Engineer: The target is the His-Xaa-Ser system protein HxsD, from the DPANN group: MCLENVNIDEKSKTMTVKLNPQLYSSSCVMRASYRFTDDFNVKVDGDPMSELEVRFSPKEEEDNPSEKDWRDLVDVFYNELIHTNVEEEQARRYADTRNALIGAAMKTIIEVPHKKKEKVAEK

The starting nanobody, numbered sequentially along the chain, is: DVQLVESGGGVVQPGGSLRLSCVASGYLLSLYDYGWYRQAPGKEREKVAHIDISLETDYADSAKGRFTISRDESKNTVYLQMNSLRPEDTAAYYCRAGLNMVGKDYWGQGTLVTVSS

Folding the sequences together gives this model.
């Protein structure tokens, strides 16, 4: 299979996926890749500021994946990346909302006790 | 690792029906092929039905027209609907999950089906 960012090397029995870290953070890539480590050797490498690389290979020398096997693996890996990315985005949104609510509550507490001084910590 | 738990076996009269369930747990369940196998006393284990990741199915001649394999990915469950059961269908039925590209096979504990008057 010859997708622009996917390379299959049948001689070495490896599949390499290159990923844009602006689309998939290093955290997202590591978490998604971890789910494959029971079944495959997985190596994550590269520069988290420019290009990440994930390489898959069989754990046993007698295993000989076909082109269809690698294609199925790529599809499952991209689905895991997307799923992980959505989970991280949802967690970030909850954290932002929670931090905004805590900030509003803290501001109310501070302003009520210091009505006379009104010297708000505007710094 | 994949774990498989079968259920739904029992005793039924000839001509009856049973539905076997196989609940899978683990990682990458959508990458696996699934199948039902059976083994009668004194016989070798034989394939009954198979379903691949594209949901294409395959059946042993003895099961065609009577048995249906299906998969519910939302429940990670594989079913075998068995209709028009015959005494020769009496066997232990096993669920299999296979990932051929890395030579992995997982099997359930089996569920017993007995077809008798």
């Amino acid at each position: 299979m010859c997708l622009e960012n996917v390379n299959i090397d049948e001689k070495s029995k490896t599949m390499t996926v290159k990923l844009n870290p602006q689309l998939y953070s290093s955290s997202c890539v590591m978490r998604a890749s971890y789910r494959f480590t029971d079944d495959f050797n997985v190596k994550v490498d590269g520069d988290p500021m420019s290009e990440l690389e994930v390489r898959f290979s069989p754990k046993e020398e007698e295993d000989n994946p076909s082109e269809k096997d690698w294609r199925d693996l790529v599809d499952v890996f991209y689905n895991e990346l997307i799923h992980t990315n959505v989970e991280e985005e949802q967690a970030r949104r909850y954290a932002d909302t929670r931090n905004a609510l805590i900030g509003a509550a803290m501001k109310t507490i501070i302003e009520v006790p210091h009505k006379k001084k009104e010297k708000v910590a505007e710094k | 690792d994949v774990q498989l738990v079968e259920s739904g076996g029992g005793v039924v009269q000839p001509g009856g029906s049973l539905r076997l369930s196989c609940v899978a747990s683990g990682y990458l369940l959508s990458l696996y092929d699934y199948g039902w196998y059976r083994q009668a006393p004194g016989k070798e284990r034989e394939k009954v039905a198979h379903i691949d990741i594209s949901l294409e199915t395959d059946y042993a001649d003895s099961a065609k027209g009577r048995f249906t394999i299906s998969r519910d990915e939302s429940k990670n469950t594989v079913y075998l609907q068995m209709n028009s059961l015959r005494p020769e269908d009496t066997a232990a039925y096993y669920c299999r999950a296979g990932l051929n590209m890395v030579g992995k096979d997982y099997w359930g504990q089996g569920t017993l089906v007995t077809v008798s008057s």

Analyst: All structures and binding effects here are computed estimates, untested by experiment.

Engineer: Does Leu31Asp, in the binder's CDR1, tend to improve or spoil binding?

Analyst: It is predicted to spoil it. Leu31 rests against the target's Phe40, Asp72, Leu73 and Val76, while the aspartate variant has no reliable pose. A negative charge probably suits neither that largely hydrophobic patch nor Asp72.

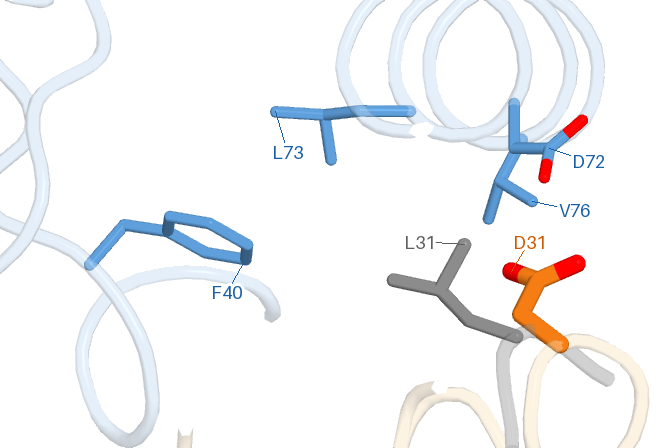
Leu31Asp near target Phe40, Asp72, Leu73 and Val76, with the old side chain gray, the new one orange and target residues blue. Dashes in these pictures mark polar contacts in a single prediction; the discussion ignores those that don't recur across predictions.

Engineer: Evaluate Tyr27Phe, also in CDR1: better binder, worse or equivalent?

Analyst: Equivalent, as modelled. Either ring lies against the target's Arg35, and binder Leu28 gains contact with Glu80. The hydroxyl seems dispensable here, but the baseline keeps tyrosine.

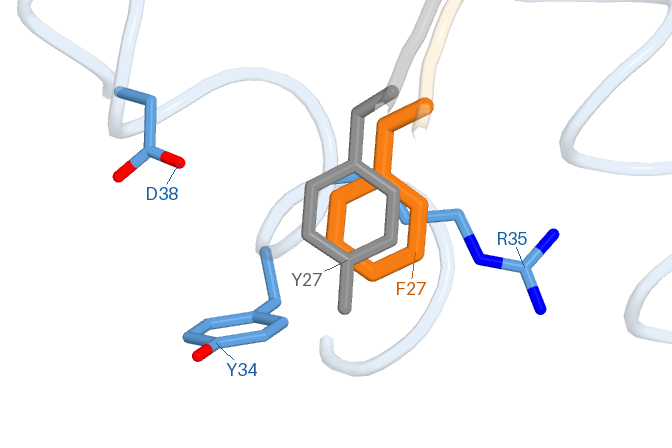
Tyr27Phe beside target Tyr34, Arg35 and Asp38.

Engineer: How would Leu31Ile change engagement with the target?

Analyst: It weakens predicted engagement. Leucine's fit against the target's Phe40, Leu73 and Val76 gives way to an uncertain pose. Isoleucine is similarly hydrophobic but branches closer to the backbone, so shape probably matters too.

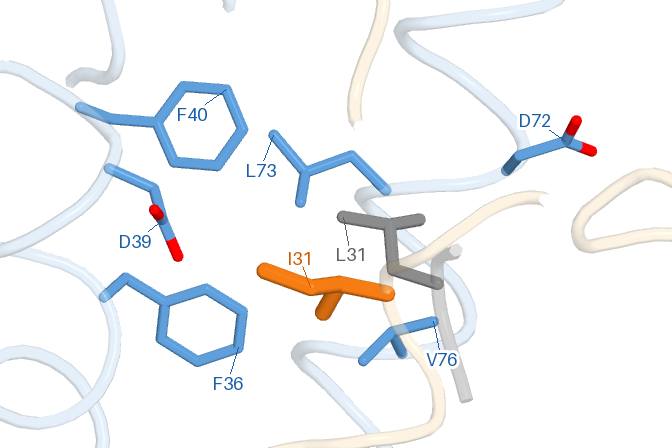
Leu31Ile with target Phe36, Phe40, Leu73 and Val76.

Engineer: Summarise the binding consequence of Leu28Gly in CDR1.

Analyst: Reduced binding is expected. Leu28 covers the target's Phe36, and with glycine the binder cannot be placed dependably. The mutation removes a nonpolar partner for that ring and may loosen the loop.

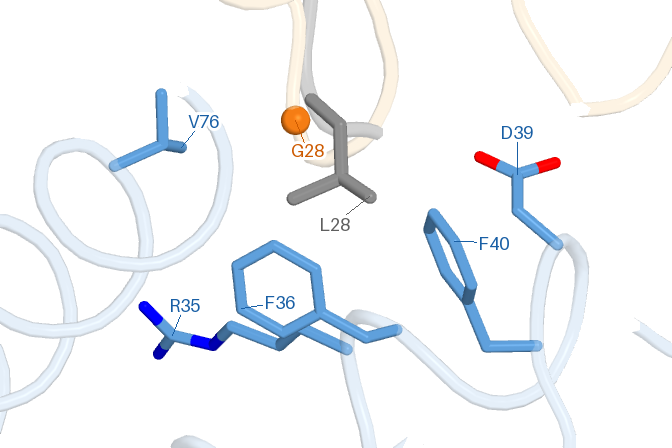
Leu28Gly near target Arg35, Phe36 and Val76.

Engineer: What consequence does Leu99Gly, in CDR3, have?

Analyst: Predicted binding becomes weaker. Leu99 leans on the target's Asp39, whereas the glycine variant finds no convincing arrangement. Lost bulk or a more flexible CDR3 could be responsible.

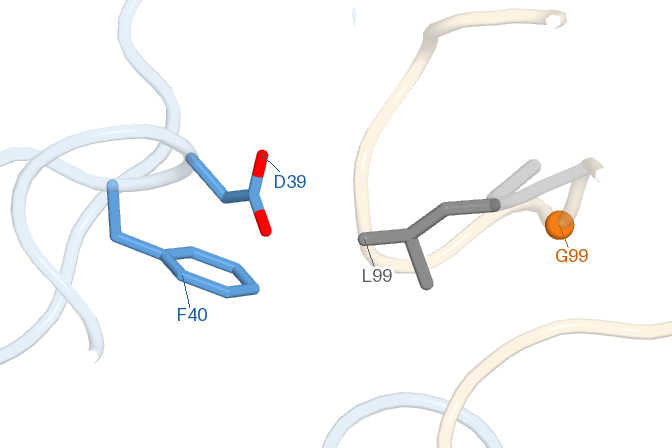
Leu99Gly beside target Asp39 and Phe40.

Engineer: For Tyr32Gln in CDR1, which way does binding move, if at all?

Analyst: Downward, in the prediction. Tyr32 hydrogen-bonds to the target's Asp39, and with glutamine the pose is uncertain. Glutamine can donate hydrogen bonds too, but may lack the ring's reach and rigidity.

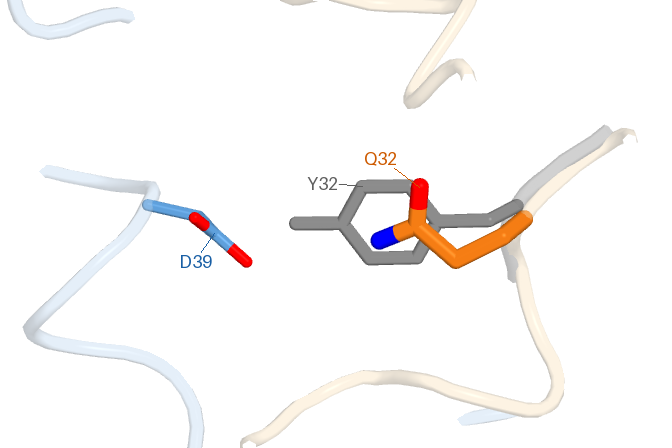
Tyr32Gln beside target Asp39.

Engineer: Would the binder's Leu31Gln help or hurt?

Analyst: It is expected to hurt, with no trustworthy pose replacing leucine's contacts. Glutamine is uncharged, so aspartate's charge is unlikely to be the whole problem at this position. The target's Leu73 and Val76 seem to need a well-fitted nonpolar partner.

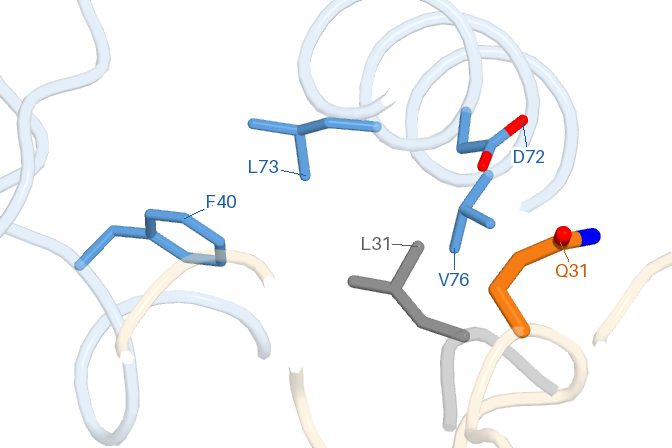
Leu31Gln among target Phe40, Asp72, Leu73 and Val76.

Engineer: Is Leu28Asp a better, worse or equivalent binder?

Analyst: A worse one, as computed. Leucine's contact with the target's Phe36 again gives way to an unresolved pose. Aspartate offers little to an aromatic ring, and the target's nearby Asp39 and Glu80 may repel it. Together with glycine, this suggests a need for hydrophobic bulk.

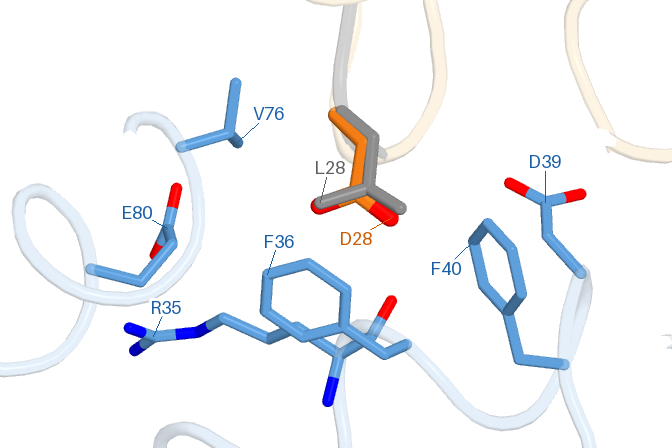
Leu28Asp near target Phe36, Asp39 and Glu80.

Engineer: How does Ser54Asp, in CDR2, affect engagement?

Analyst: It strengthens modelled engagement. Ser54 has no consistent contact, but aspartate forms a salt bridge with Lys68 on a target helix. That attraction apparently outweighs having the target's negative Asp72 close by. This variant becomes the baseline.

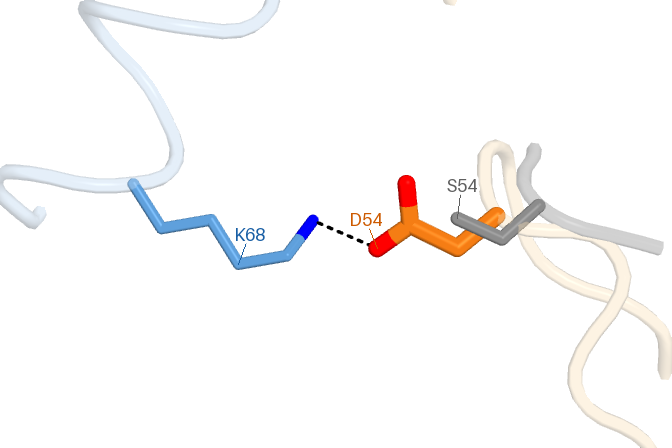
Ser54Asp beside target Lys68.

Engineer: Sum up what the binder's Tyr27Leu does to binding.

Analyst: Predicted binding is essentially unaltered. Leucine loses tyrosine's contact with the target's Arg35, and binder Asp1 loses its backbone hydrogen bond to Asp38. Meanwhile binder Leu28 reaches Glu80, and Leu31 trades Asp72 for Phe36 and Asp39. These shifts may cancel, and the baseline stays.

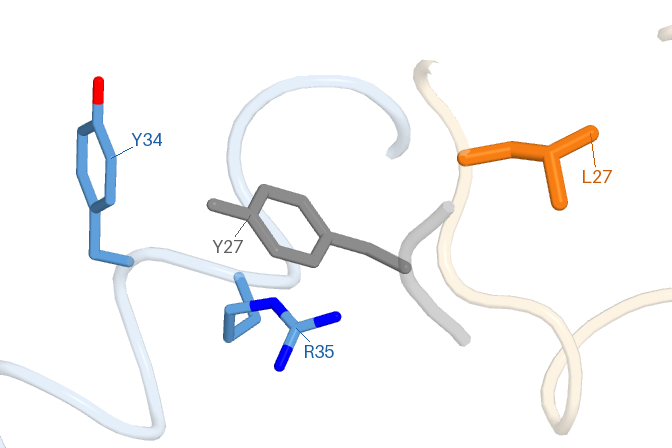
Tyr27Leu near target Tyr34 and Arg35.

Engineer: What follows from Ile53Arg in CDR2?

Analyst: Binding is predicted to become stronger. Isoleucine simply lies against the target's Asp72, whereas arginine forms salt bridges with Asp69 and Asp72. Matching those acids seems worth the proximity of the target's positive Lys68, along with the loss of contact between binder Leu31 and Phe40 and between binder Met101 and Trp70. Arg53 joins Asp54 in the baseline.

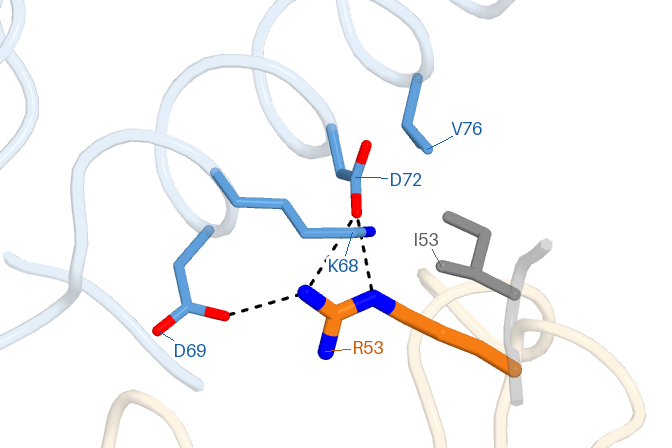
Ile53Arg with target Lys68, Asp69 and Asp72.

Engineer: In which direction, if any, does Met101Thr in CDR3 take binding?

Analyst: Downward, by the estimate. Methionine nestles against the target's Phe40, Pro65 and Asp69, while threonine only grazes Asp63, Asn64, Pro65 and Asp69. It is probably too short to fill that space. New contacts elsewhere, including a hydrogen bond from binder Tyr106 to Asp39, do not compensate.

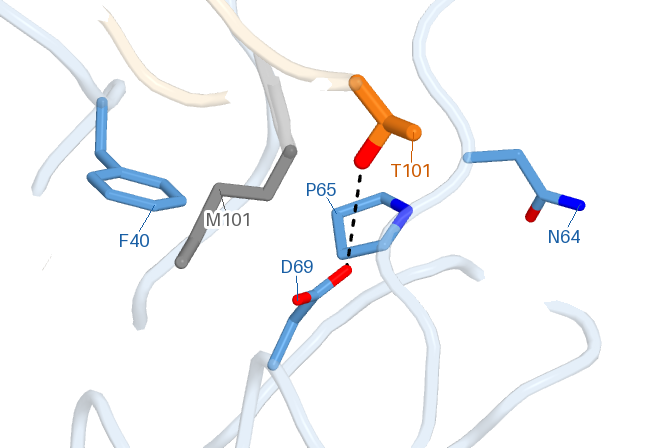
Met101Thr near target Phe40, Asn64, Pro65 and Asp69.

Engineer: Does the binder's Arg53Glu improve binding or spoil it?

Analyst: It is predicted to spoil it badly. Arginine's salt bridges to the target's Asp69 and Asp72 are replaced by no dependable pose. Glutamate would face those acids with a like charge, supporting the idea that charge matching drives arginine's advantage.

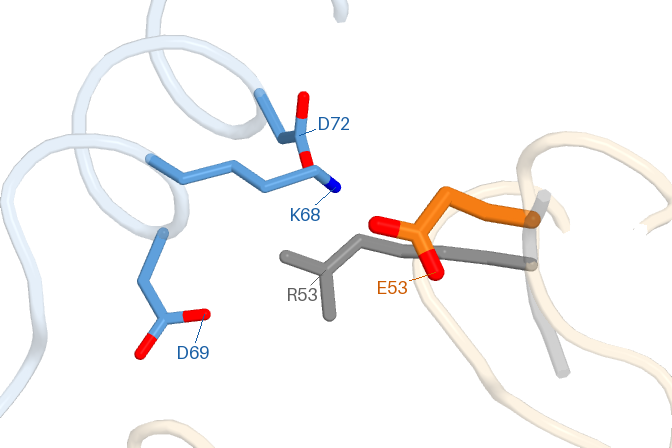
Arg53Glu beside target Lys68, Asp69 and Asp72.

Engineer: How do you rate the binder's Leu99Tyr: better, worse or equivalent?

Analyst: About equivalent in predicted binding. Leucine touches the target's Asp39; tyrosine instead meets Phe40, Asp69 and Asp72 and hydrogen-bonds to Asp69's backbone. Binder Asn100 also gains hydrogen bonds to Asp69 and the backbone of Asn64. These contacts do not explain the lack of improvement. Given the glycine result, this position seems to need bulk without being particular about its form. The baseline keeps leucine.

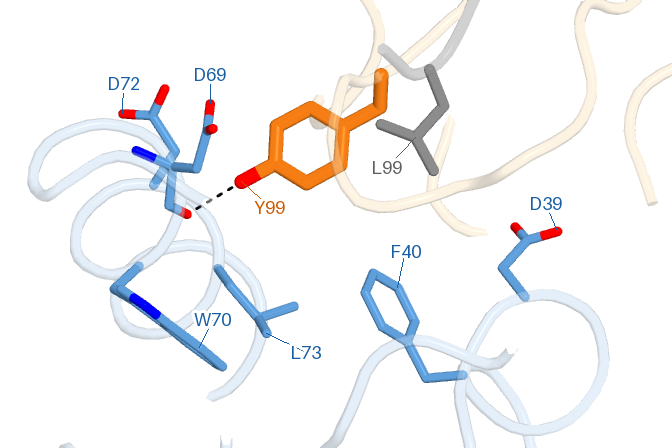
Leu99Tyr among target Asp39, Phe40, Asp69 and Asp72.

Engineer: How would Val102Met, in CDR3, alter engagement?

Analyst: It weakens it in the model. Valine sits against the target's Phe40 and Pro58, and methionine keeps both while adding Asp39. The contacts give no clear reason, though a longer, more flexible side chain may cost more to hold in place.

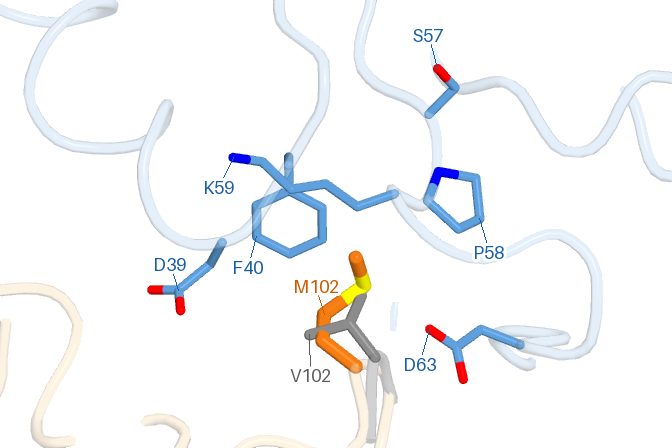
Val102Met near target Asp39, Phe40 and Pro58.

Engineer: Summarise the effect of the binder's Asp54Asn.

Analyst: Reduced binding is predicted. Aspartate's salt bridge with the target's Lys68 dwindles to a glancing contact. Asparagine is nearly the same size but neutral, so the charge itself probably supplies the benefit.

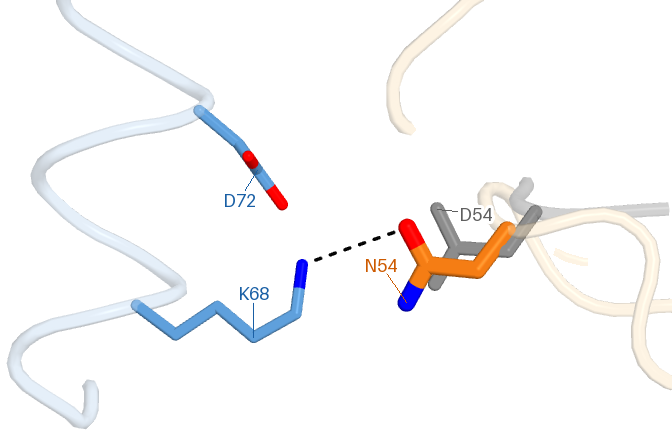
Asp54Asn beside target Lys68 and Asp72.

Engineer: What does the binder's Leu31Pro do to binding?

Analyst: Expected binding becomes much weaker. In this baseline leucine contacts the target's Asp72, Leu73 and Val76, and the proline variant has no credible placement. Proline lacks leucine's reach and restricts the backbone, possibly distorting CDR1 as well.

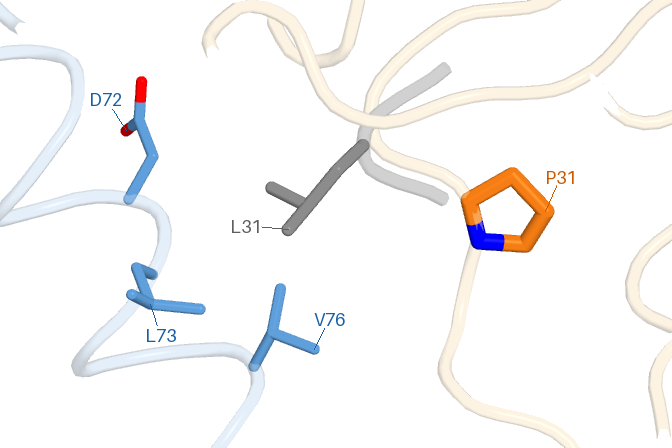
Leu31Pro near target Asp72, Leu73 and Val76.

Engineer: For the binder's Val102Tyr, what is the direction of any change?

Analyst: Downward: modelled binding deteriorates. Tyrosine meets the target's Asp63 instead of Phe40 and Pro58, and binder Lys104 loses its hydrogen bond to the backbone of Asp38. With both methionine and tyrosine faring worse, a compact side chain seems to fit best.

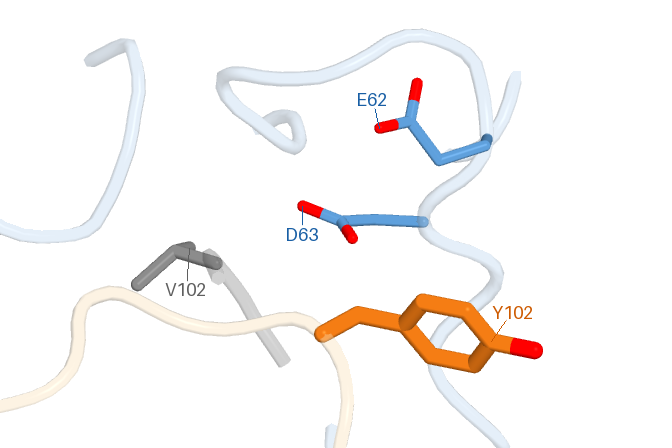
Val102Tyr beside target Glu62 and Asp63.

Engineer: On the baseline carrying Arg53 and Asp54, does Tyr27Phe tend to improve or spoil binding?

Analyst: It is predicted to improve it greatly. Tyrosine contacts only the target's Arg35, while phenylalanine now reaches Phe36 and Glu80 too. Binder Asp1 loses its backbone hydrogen bond to Asp38 but also escapes that residue's like charge, and binder Leu99 leaves Asp39.

The same mutation made little difference in the starting design. Perhaps the CDR2 salt bridges position the binder so that a ring without a hydroxyl can settle against Phe36, though that is an inference. This variant becomes the baseline.

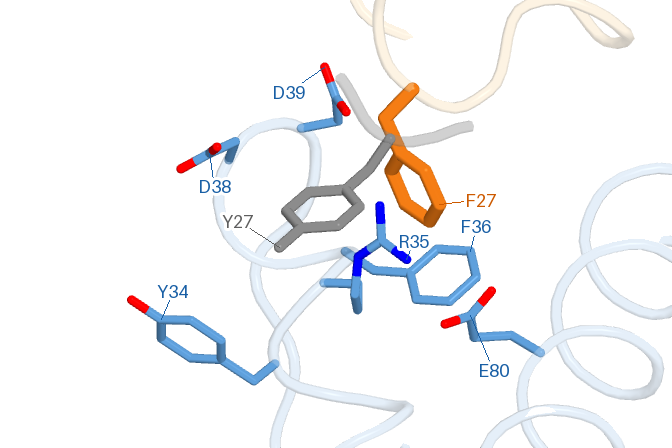
Tyr27Phe with target Arg35, Phe36 and Glu80.

Engineer: Which design comes out best overall?

Analyst: The one combining Tyr27Phe, Ile53Arg and Ser54Asp. Its predicted binding is far better than the start's, and its interface is modelled with confidence. Its sequence is: DVQLVESGGGVVQPGGSLRLSCVASGFLLSLYDYGWYRQAPGKEREKVAHIDRDLETDYADSAKGRFTISRDESKNTVYLQMNSLRPEDTAAYYCRAGLNMVGKDYWGQGTLVTVSS

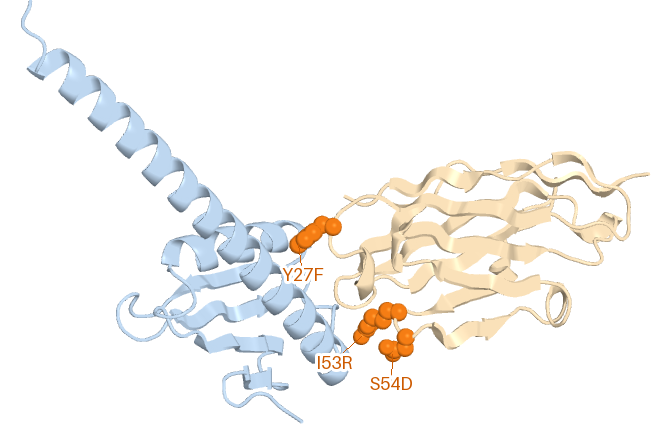
The whole final complex, with the target pale blue, the binder pale orange and side chains that differ from the start as orange spheres.

Engineer: What does this target want from a binder?

Analyst: The predictions favor fitted hydrophobic contacts alongside matched charges. In CDR1, they favor Leu28 against the target's Phe36 and Leu31 against Leu73 and Val76. With the CDR2 mutations present, they also favor Phe27 against Arg35, Phe36 and Glu80. Tyrosine is preferred to glutamine at binder position 32.

In CDR2, they favor positive Arg53 facing the target's Asp69 and Asp72, next to negative Asp54 facing Lys68. In CDR3, they favor bulk at 99, long Met101 against the target's Phe40 and Pro65, and compact Val102 against Phe40. Binder Lys104 forms a salt bridge with the target's Asp39, though no variant tests its importance.

The predictions disfavor glycine at binder positions 28 and 99, aspartate at 28, and every replacement tried for Leu31, even isoleucine. They also disfavor an acid at 53, losing the charge at 54, shortening 101 to threonine and enlarging 102.